The tail shaft protein from Lactobacillales offers a site where acidic side chains lie among nonpolar ones, across short helices and loops. A binder must cover the nonpolar groups while leaving the carboxylates with either water or a polar partner.

The target sequence is: MKKMKNALRKHYIAPYDPEHPDTVPEESAYLWIAKGVKESAPENDEDTDDAAYFDGDGTPEEIVISKKRGRSFEGHRDYGDAAQNYVADLEDAIGDELLCWYKEVQADGKQLKEGPARLSEIEIGDGEASEFESIKFKITWIKKPTKKAVVSAS

The starting design, a 65-residue minibinder, is: SIKEIIAKAKRKIKFLKRRMKEAIIEVKREGEGGKNYMAYVLMYKHYKRRRARTIALLKFYEANQ

Co-folded model of the target and the binder:
Amino acid sequence: MKKMKNALRKHYIAPYDPEHPDTVPEESAYLWIAKGVKESAPENDEDTDDAAYFDGDGTPEEIVISKKRGRSFEGHRDYGDAAQNYVADLEDAIGDELLCWYKEVQADGKQLKEGPARLSEIEIGDGEASEFESIKFKITWIKKPTKKAVVSAS
Amino acid sequence: SIKEIIAKAKRKIKFLKRRMKEAIIEVKREGEGGKNYMAYVLMYKHYKRRRARTIALLKFYEANQ
Repeated sequence: MKKMKNALRKHYIAPYDPEHPDTVPEESAYLWIAKGVKESAPENDEDTDDAAYFDGDGTPEEIVISKKRGRSFEGHRDYGDAAQNYVADLEDAIGDELLCWYKEVQADGKQLKEGPARLSEIEIGDGEASEFESIKFKITWIKKPTKKAVVSAS
Repeated sequence: SIKEIIAKAKRKIKFLKRRMKEAIIEVKREGEGGKNYMAYVLMYKHYKRRRARTIALLKFYEANQ
């Protein structure tokens, strides 16, 4: 059994292209989320509803009606980093402007998840005057991401 | 107010135009085949779409001023 540091998990964001909404972005479309980022955490939420159906006894049952899969990031704002600059420019964005693609490669490098996503909870500039400027954001896949084995071409 | 919405839209249009210019510079610096080439192309298109949307919003509010 081999333990791996969390920093070996790789995270990438690509700008959304509405002209090709279902096309997996090419490698050069992805920006690496790494510089200045100190923490990342899974952000998985389930929404449920209660329902009672006429073919039952009238007792409500909890039904999972949606799943949200995503990741949150926290770190220091690095104005030289392309991924952070793209995310930061979306602080005031709304609706489809927040669409992107998100790719996550497992720490052992063997599998990835990839799919269209949405940025949210973008927070920049929190903290005390003596501290480095913060950046925080969340990326949530808008549908179930595609799981793939990582294929090494070389 | 409408006046504040108009002023905000004008500032956003100017900001997005600057970001479009910066993205073009990065596209040229990367060159075709560069590691982040398509990312900057897509960023340019992203800012262009936002700018066009904001211009349409500005025209709407100016007409209702």

All structures and outcomes here come from computational prediction, and none is measured in a laboratory.

The binder has two helices joined by a loop, and the second supplies most of the starting interface. From the first, Phe15 and Arg19 meet the target's Asp89. Each candidate mutates the baseline, meaning the best design so far.

The first candidate, L42F/M43D, alters the second helix, where Leu42 rests against target Pro15 and Asp17, and Met43 against target Tyr86. It comes out far behind in the prediction, with no reliable binding arrangement. The ring may crowd the site, or the new carboxylate may be costly to bury, but the effects cannot be separated.

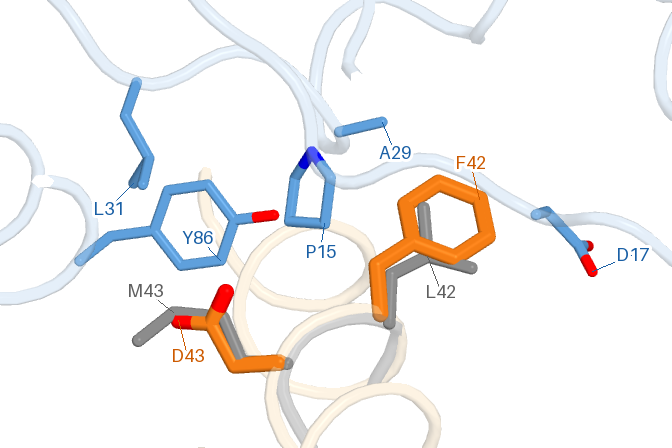
L42F/M43D is laid onto the baseline pose near target Pro15, Asp17 and Tyr86, with old side chains gray, new ones orange and target residues blue. Only one of the repeated predictions is pictured each time, with dashes for its possible hydrogen bonds; the text follows the consensus of the predictions, so the two can differ.

R18Q/L57E changes one residue in each helix, neither in steady contact with the target. The prediction puts it level with the baseline. Gln18 and Glu57 also stay clear of the interface, which probably explains why the shift in charge matters so little.

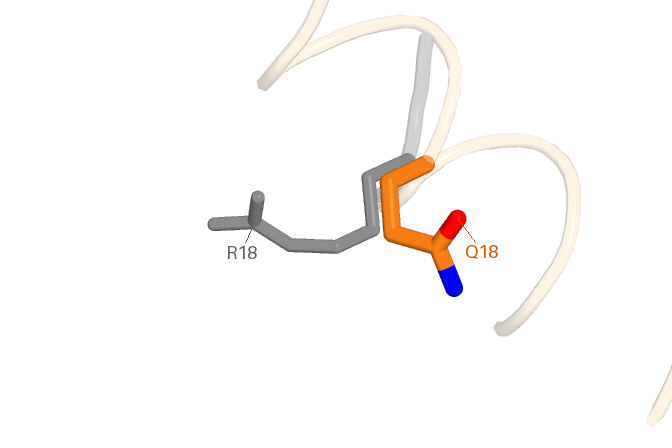
R18Q is shown, with no target residue near enough to draw.

In R49P, the binder gives up an arginine that lies against target Pro18 and hydrogen-bonds to the backbone of Tyr16. This candidate falls far behind in the prediction. Pro49 makes no lasting contact and, lacking an amide hydrogen, probably also disturbs the second helix.

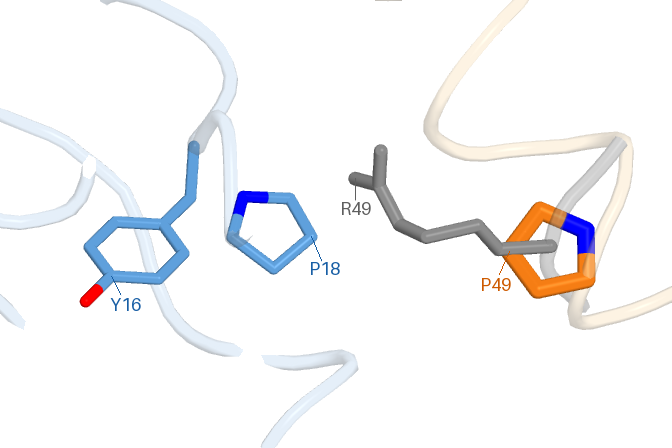
R49P appears beside target Tyr16 and Pro18.

I24T replaces a first-helix isoleucine that has no regular partner on the target. The predicted result is essentially unchanged. Threonine finds no partner either, consistent with a position outside the interface.

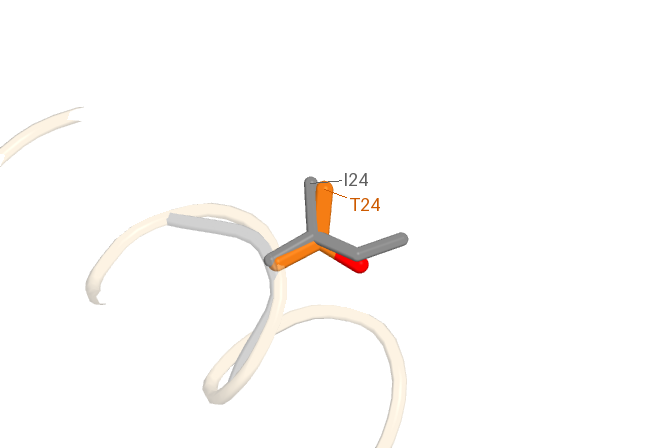
I24T is drawn with no target residue in range.

L42V shortens the leucine lying against target Pro15 and Asp17. In the prediction it comes out far behind, and the binder can no longer be placed with confidence. Valine keeps the nonpolar character, so leucine's longer reach, or its greater preference for a helix, is the likely difference.

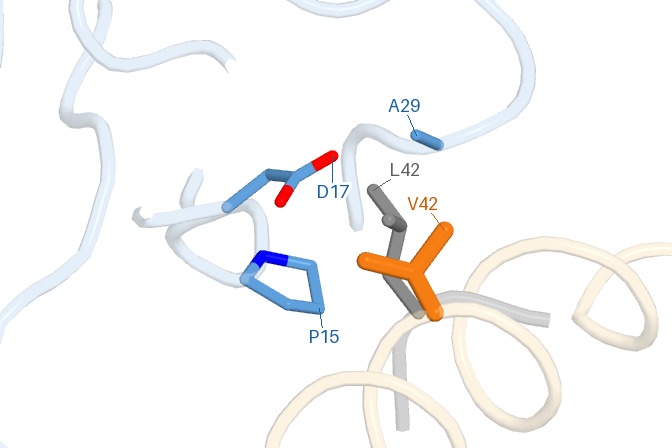
L42V is shown with target Pro15, Asp17 and Ala29.

L57E is next made alone, at a leucine outside the interface. It ties with the baseline in the prediction. As before, the glutamate does not engage the target, and the starting design remains the baseline.

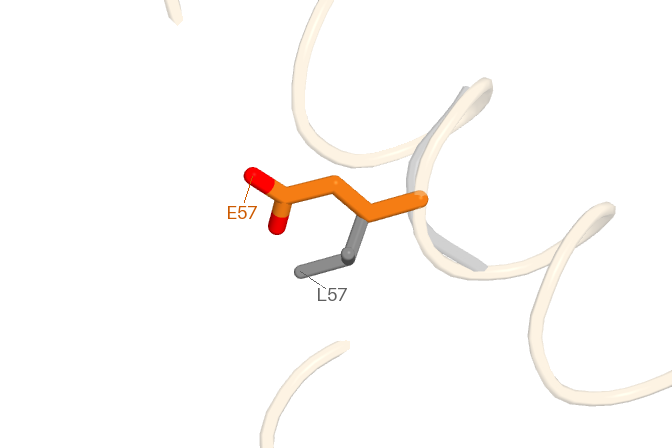
L57E appears without any nearby target residue.

R50M removes an arginine that forms a salt bridge with target Glu97 and a hydrogen bond to the backbone of Asp89. The candidate comes out ahead in the prediction and becomes the baseline. Met50 settles against target Leu90 and Glu97, suggesting that a flexible nonpolar chain suits this spot. Other binder residues gain contacts that may also contribute: Lys12 pairs with Glu97, His46 hydrogen-bonds to that glutamate's backbone, and Tyr47 meets target Tyr86.

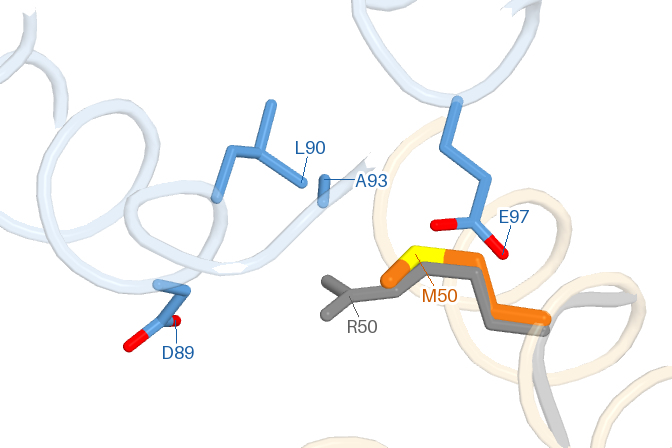
R50M is shown among target Asp89, Leu90, Ala93 and Glu97.

G34Y/Y37R changes a loop glycine and a tyrosine early in the second helix, both of which only graze target Ser28. The prediction places the pair behind. Tyr34 has no steady contact and Arg37 remains marginal, although binder Met43 gains contact with target Leu31. These contacts do not explain the decline; lost loop flexibility is one possibility.

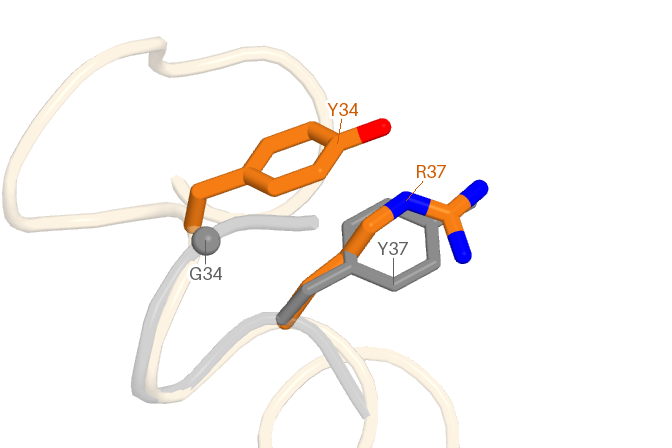
G34Y/Y37R is shown, with no target residue close enough to include.

K12L replaces the first-helix lysine now paired with target Glu97. It comes out behind in the prediction. Leu12 does not hold onto the target, and the contacts of binder Asn36 with Leu31 and binder Tyr47 with Tyr86 also lapse. The salt bridge plausibly helps seat the whole binder.

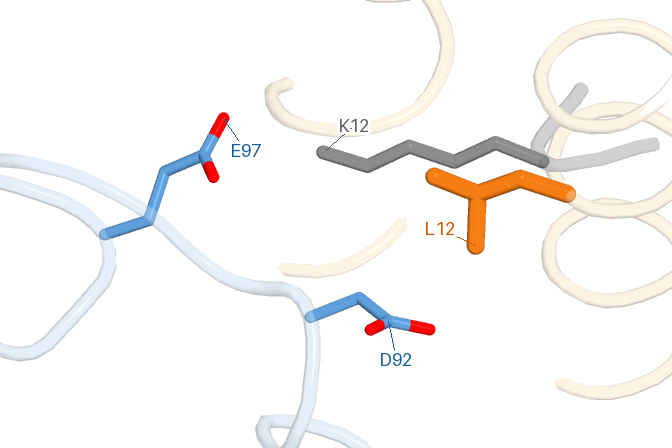
K12L appears with target Asp92 and Glu97.

H46V exchanges a histidine that touches target Tyr86 and Glu97 and hydrogen-bonds to the latter's backbone. The candidate draws level in the prediction and is not kept. Val46 only brushes target Pro15, Tyr16, Tyr86 and Leu90, and binder Arg49 loses its bond to Tyr16. In apparent compensation, binder Met43 reaches Leu31, while Lys45 and Arg49 form salt bridges with target Asp17 and Asp96, respectively.

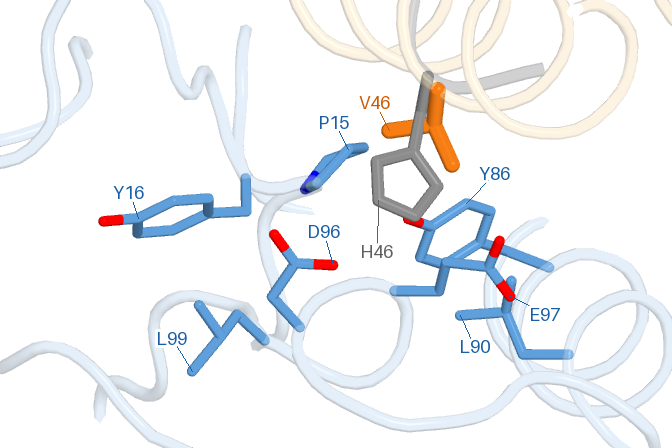
H46V is shown with target residues including Pro15, Tyr16, Tyr86, Leu90 and Glu97.

A39V/H46F enlarges that same histidine along with Ala39, which sits against target Ala29 and Leu31 and shares a backbone hydrogen bond with Ser28. The pair lands far behind in the prediction, without a dependable pose. Crowding is a reasonable inference, though either mutation could be responsible.

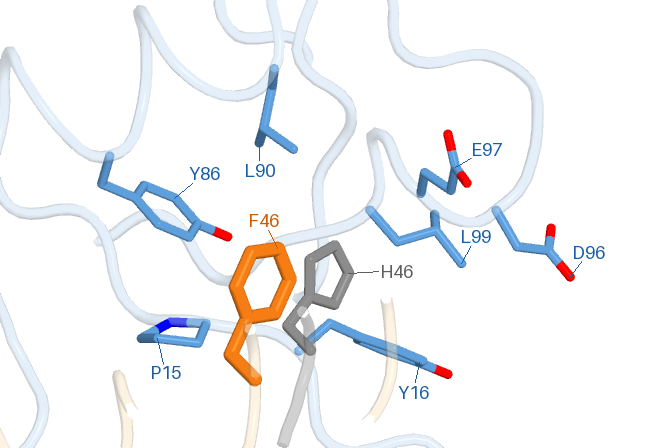
H46F is drawn near target Pro15, Tyr16, Tyr86, Leu90 and Glu97.

N36Y/H46V combines the earlier valine with a change to the loop asparagine that touches target Leu31. This candidate comes out ahead in the prediction, and both mutations are carried forward. Tyr36 spreads across target Tyr30, Leu31 and Ala82 and hydrogen-bonds to the backbone of Trp32. Val46 again makes only light contact, the Met43 and Lys45 interactions seen with it return, and binder Arg53 pairs with target Asp96. Because H46V alone is neutral, the tyrosine probably supplies the gain, perhaps with help from the valine.

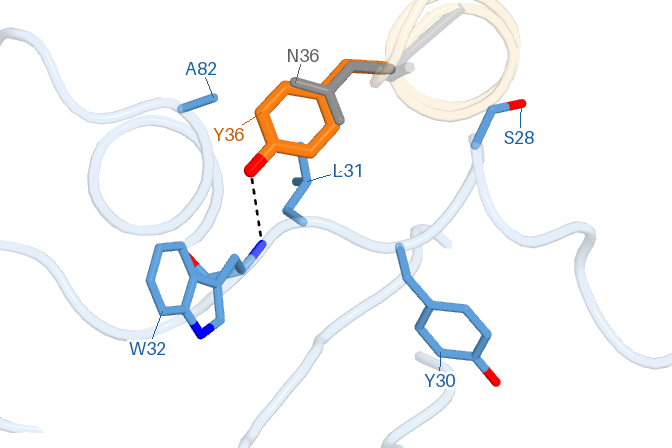
N36Y is shown with target Ser28, Tyr30, Leu31, Trp32 and Ala82.

I24T/Y37W revisits binder Ile24, outside the interface, and Tyr37, which skims target Ser28. The prediction leaves it neither ahead nor behind. Thr24 makes no steady contact and Trp37 only skirts target Glu26 and Ser28, so the larger ring seems to find little to cover.

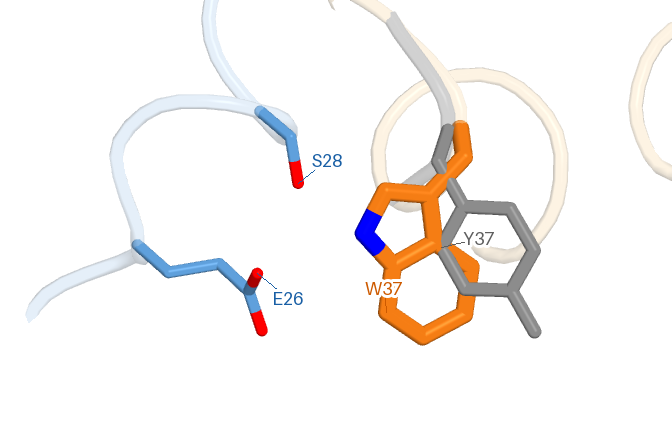
Y37W appears beside target Glu26 and Ser28.

A39Y/L42Y replaces the alanine against target Ala29 and Leu31 and the leucine against target Pro15 and Asp17. It finishes far behind in the prediction. Tyr39 keeps the alanine's contacts and adds target Pro15 and Tyr86, while Tyr42 touches Pro15 and Ala29. However, binder Tyr36 loses Tyr30 and its bond to Trp32, and binder Arg19 no longer lies against Asp89. The added bulk may shift the binder away from better interactions elsewhere.

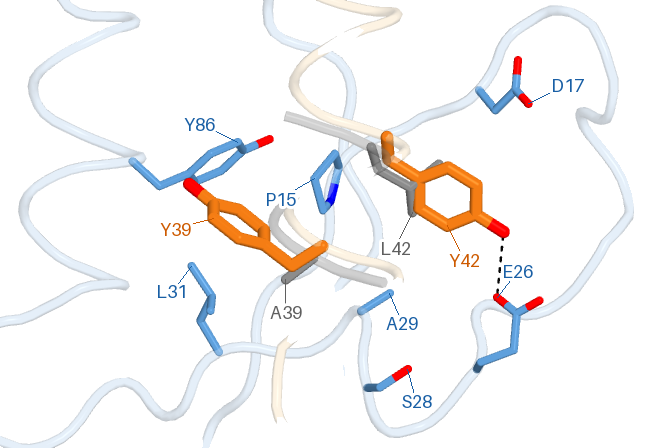
A39Y/L42Y is shown with target residues including Pro15, Asp17, Ala29, Leu31 and Tyr86.

Y36F/K45A removes the hydroxyl from the tyrosine bonded to target Trp32, along with the lysine paired with target Asp17. The prediction has it behind the baseline. Phe36 only grazes target Ser28, Tyr30 and Leu31, Ala45 has no stable partner, and binder Met38, Met43 and Tyr47 lose some of their interactions. The hydroxyl may anchor the ring, but the missing salt bridge could also account for the decline.

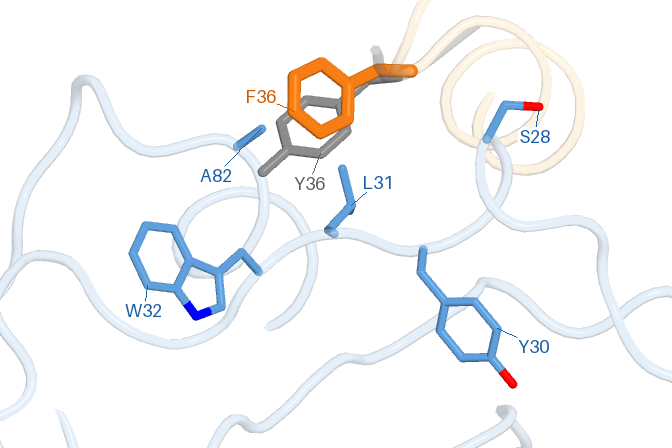
Y36F is drawn with target Ser28, Tyr30, Leu31, Trp32 and Ala82.

N64Q lengthens an asparagine near the binder's C-terminus that has no steady target contact. The two designs come out even in the prediction. Gln64 is likewise unengaged, as expected for a conservative change away from the site.

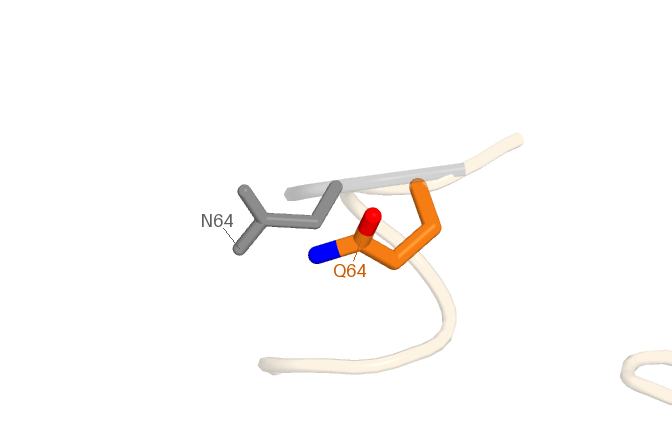
N64Q is shown with no target residue within drawing distance.

Y40L/Y47P replaces Tyr40, which lightly touches target Ala82, and Tyr47, which lies against target Tyr86 and Asp89 and hydrogen-bonds to the latter. This candidate comes out far behind in the prediction, and no trustworthy pose emerges. Proline in the middle of the binding helix is the likelier cause, although neither mutation is tested alone.

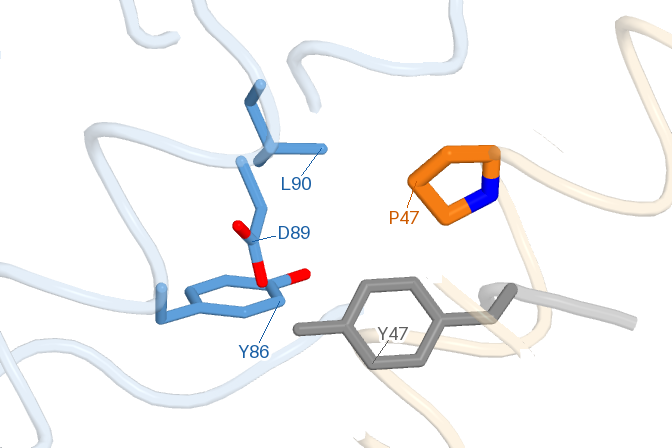
Y47P is laid onto the baseline pose beside target Tyr86, Asp89 and Leu90.

The best design overall carries N36Y/H46V/R50M and comes out far ahead of the start in the prediction, with a confidently modelled interface.

Its sequence is: SIKEIIAKAKRKIKFLKRRMKEAIIEVKREGEGGKYYMAYVLMYKVYKRMRARTIALLKFYEANQ

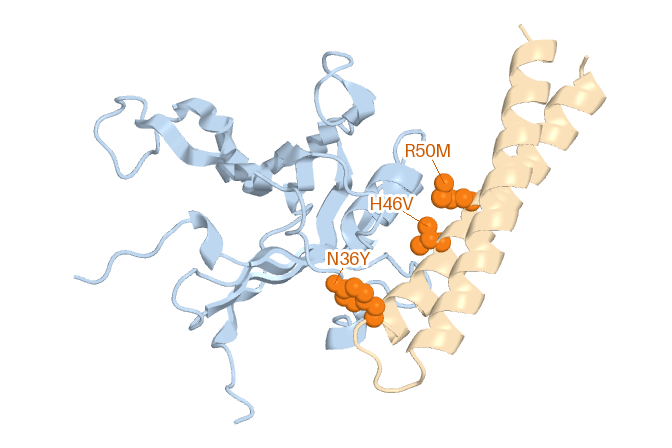
The final complex has the target in pale blue and the binder in pale orange, with the side chains of N36Y/H46V/R50M as orange spheres.

Against this target, the predictions favor an unbroken binding helix with a closely fitted nonpolar face. On the binder, that means leucine at position 42 against target Pro15, methionine at 50 against Leu90, and a loop tyrosine at 36 that covers Leu31 and bonds to the backbone of Trp32. Binder Met38 and Ala39 hold target Ser28 through backbone hydrogen bonds, and Met43 and Tyr47 cover target Tyr86, though no candidate isolates their individual needs. Position 46 accepts histidine or valine.

Around this face, the favored design meets the target's carboxylates with basic side chains. Lys12 has the most direct support, while Arg19, Lys45 and Arg53 form further modelled salt bridges. The predictions argue against proline in the second helix and against shortening Leu42 to valine. From paired mutations, and so less certainly, they also discourage extra bulk at 39 and 42, phenylalanine at 46, an acid at 43, and G34Y together with Y37R. The substitutions tried at binder positions 18, 24, 57 and 64 make little predicted difference.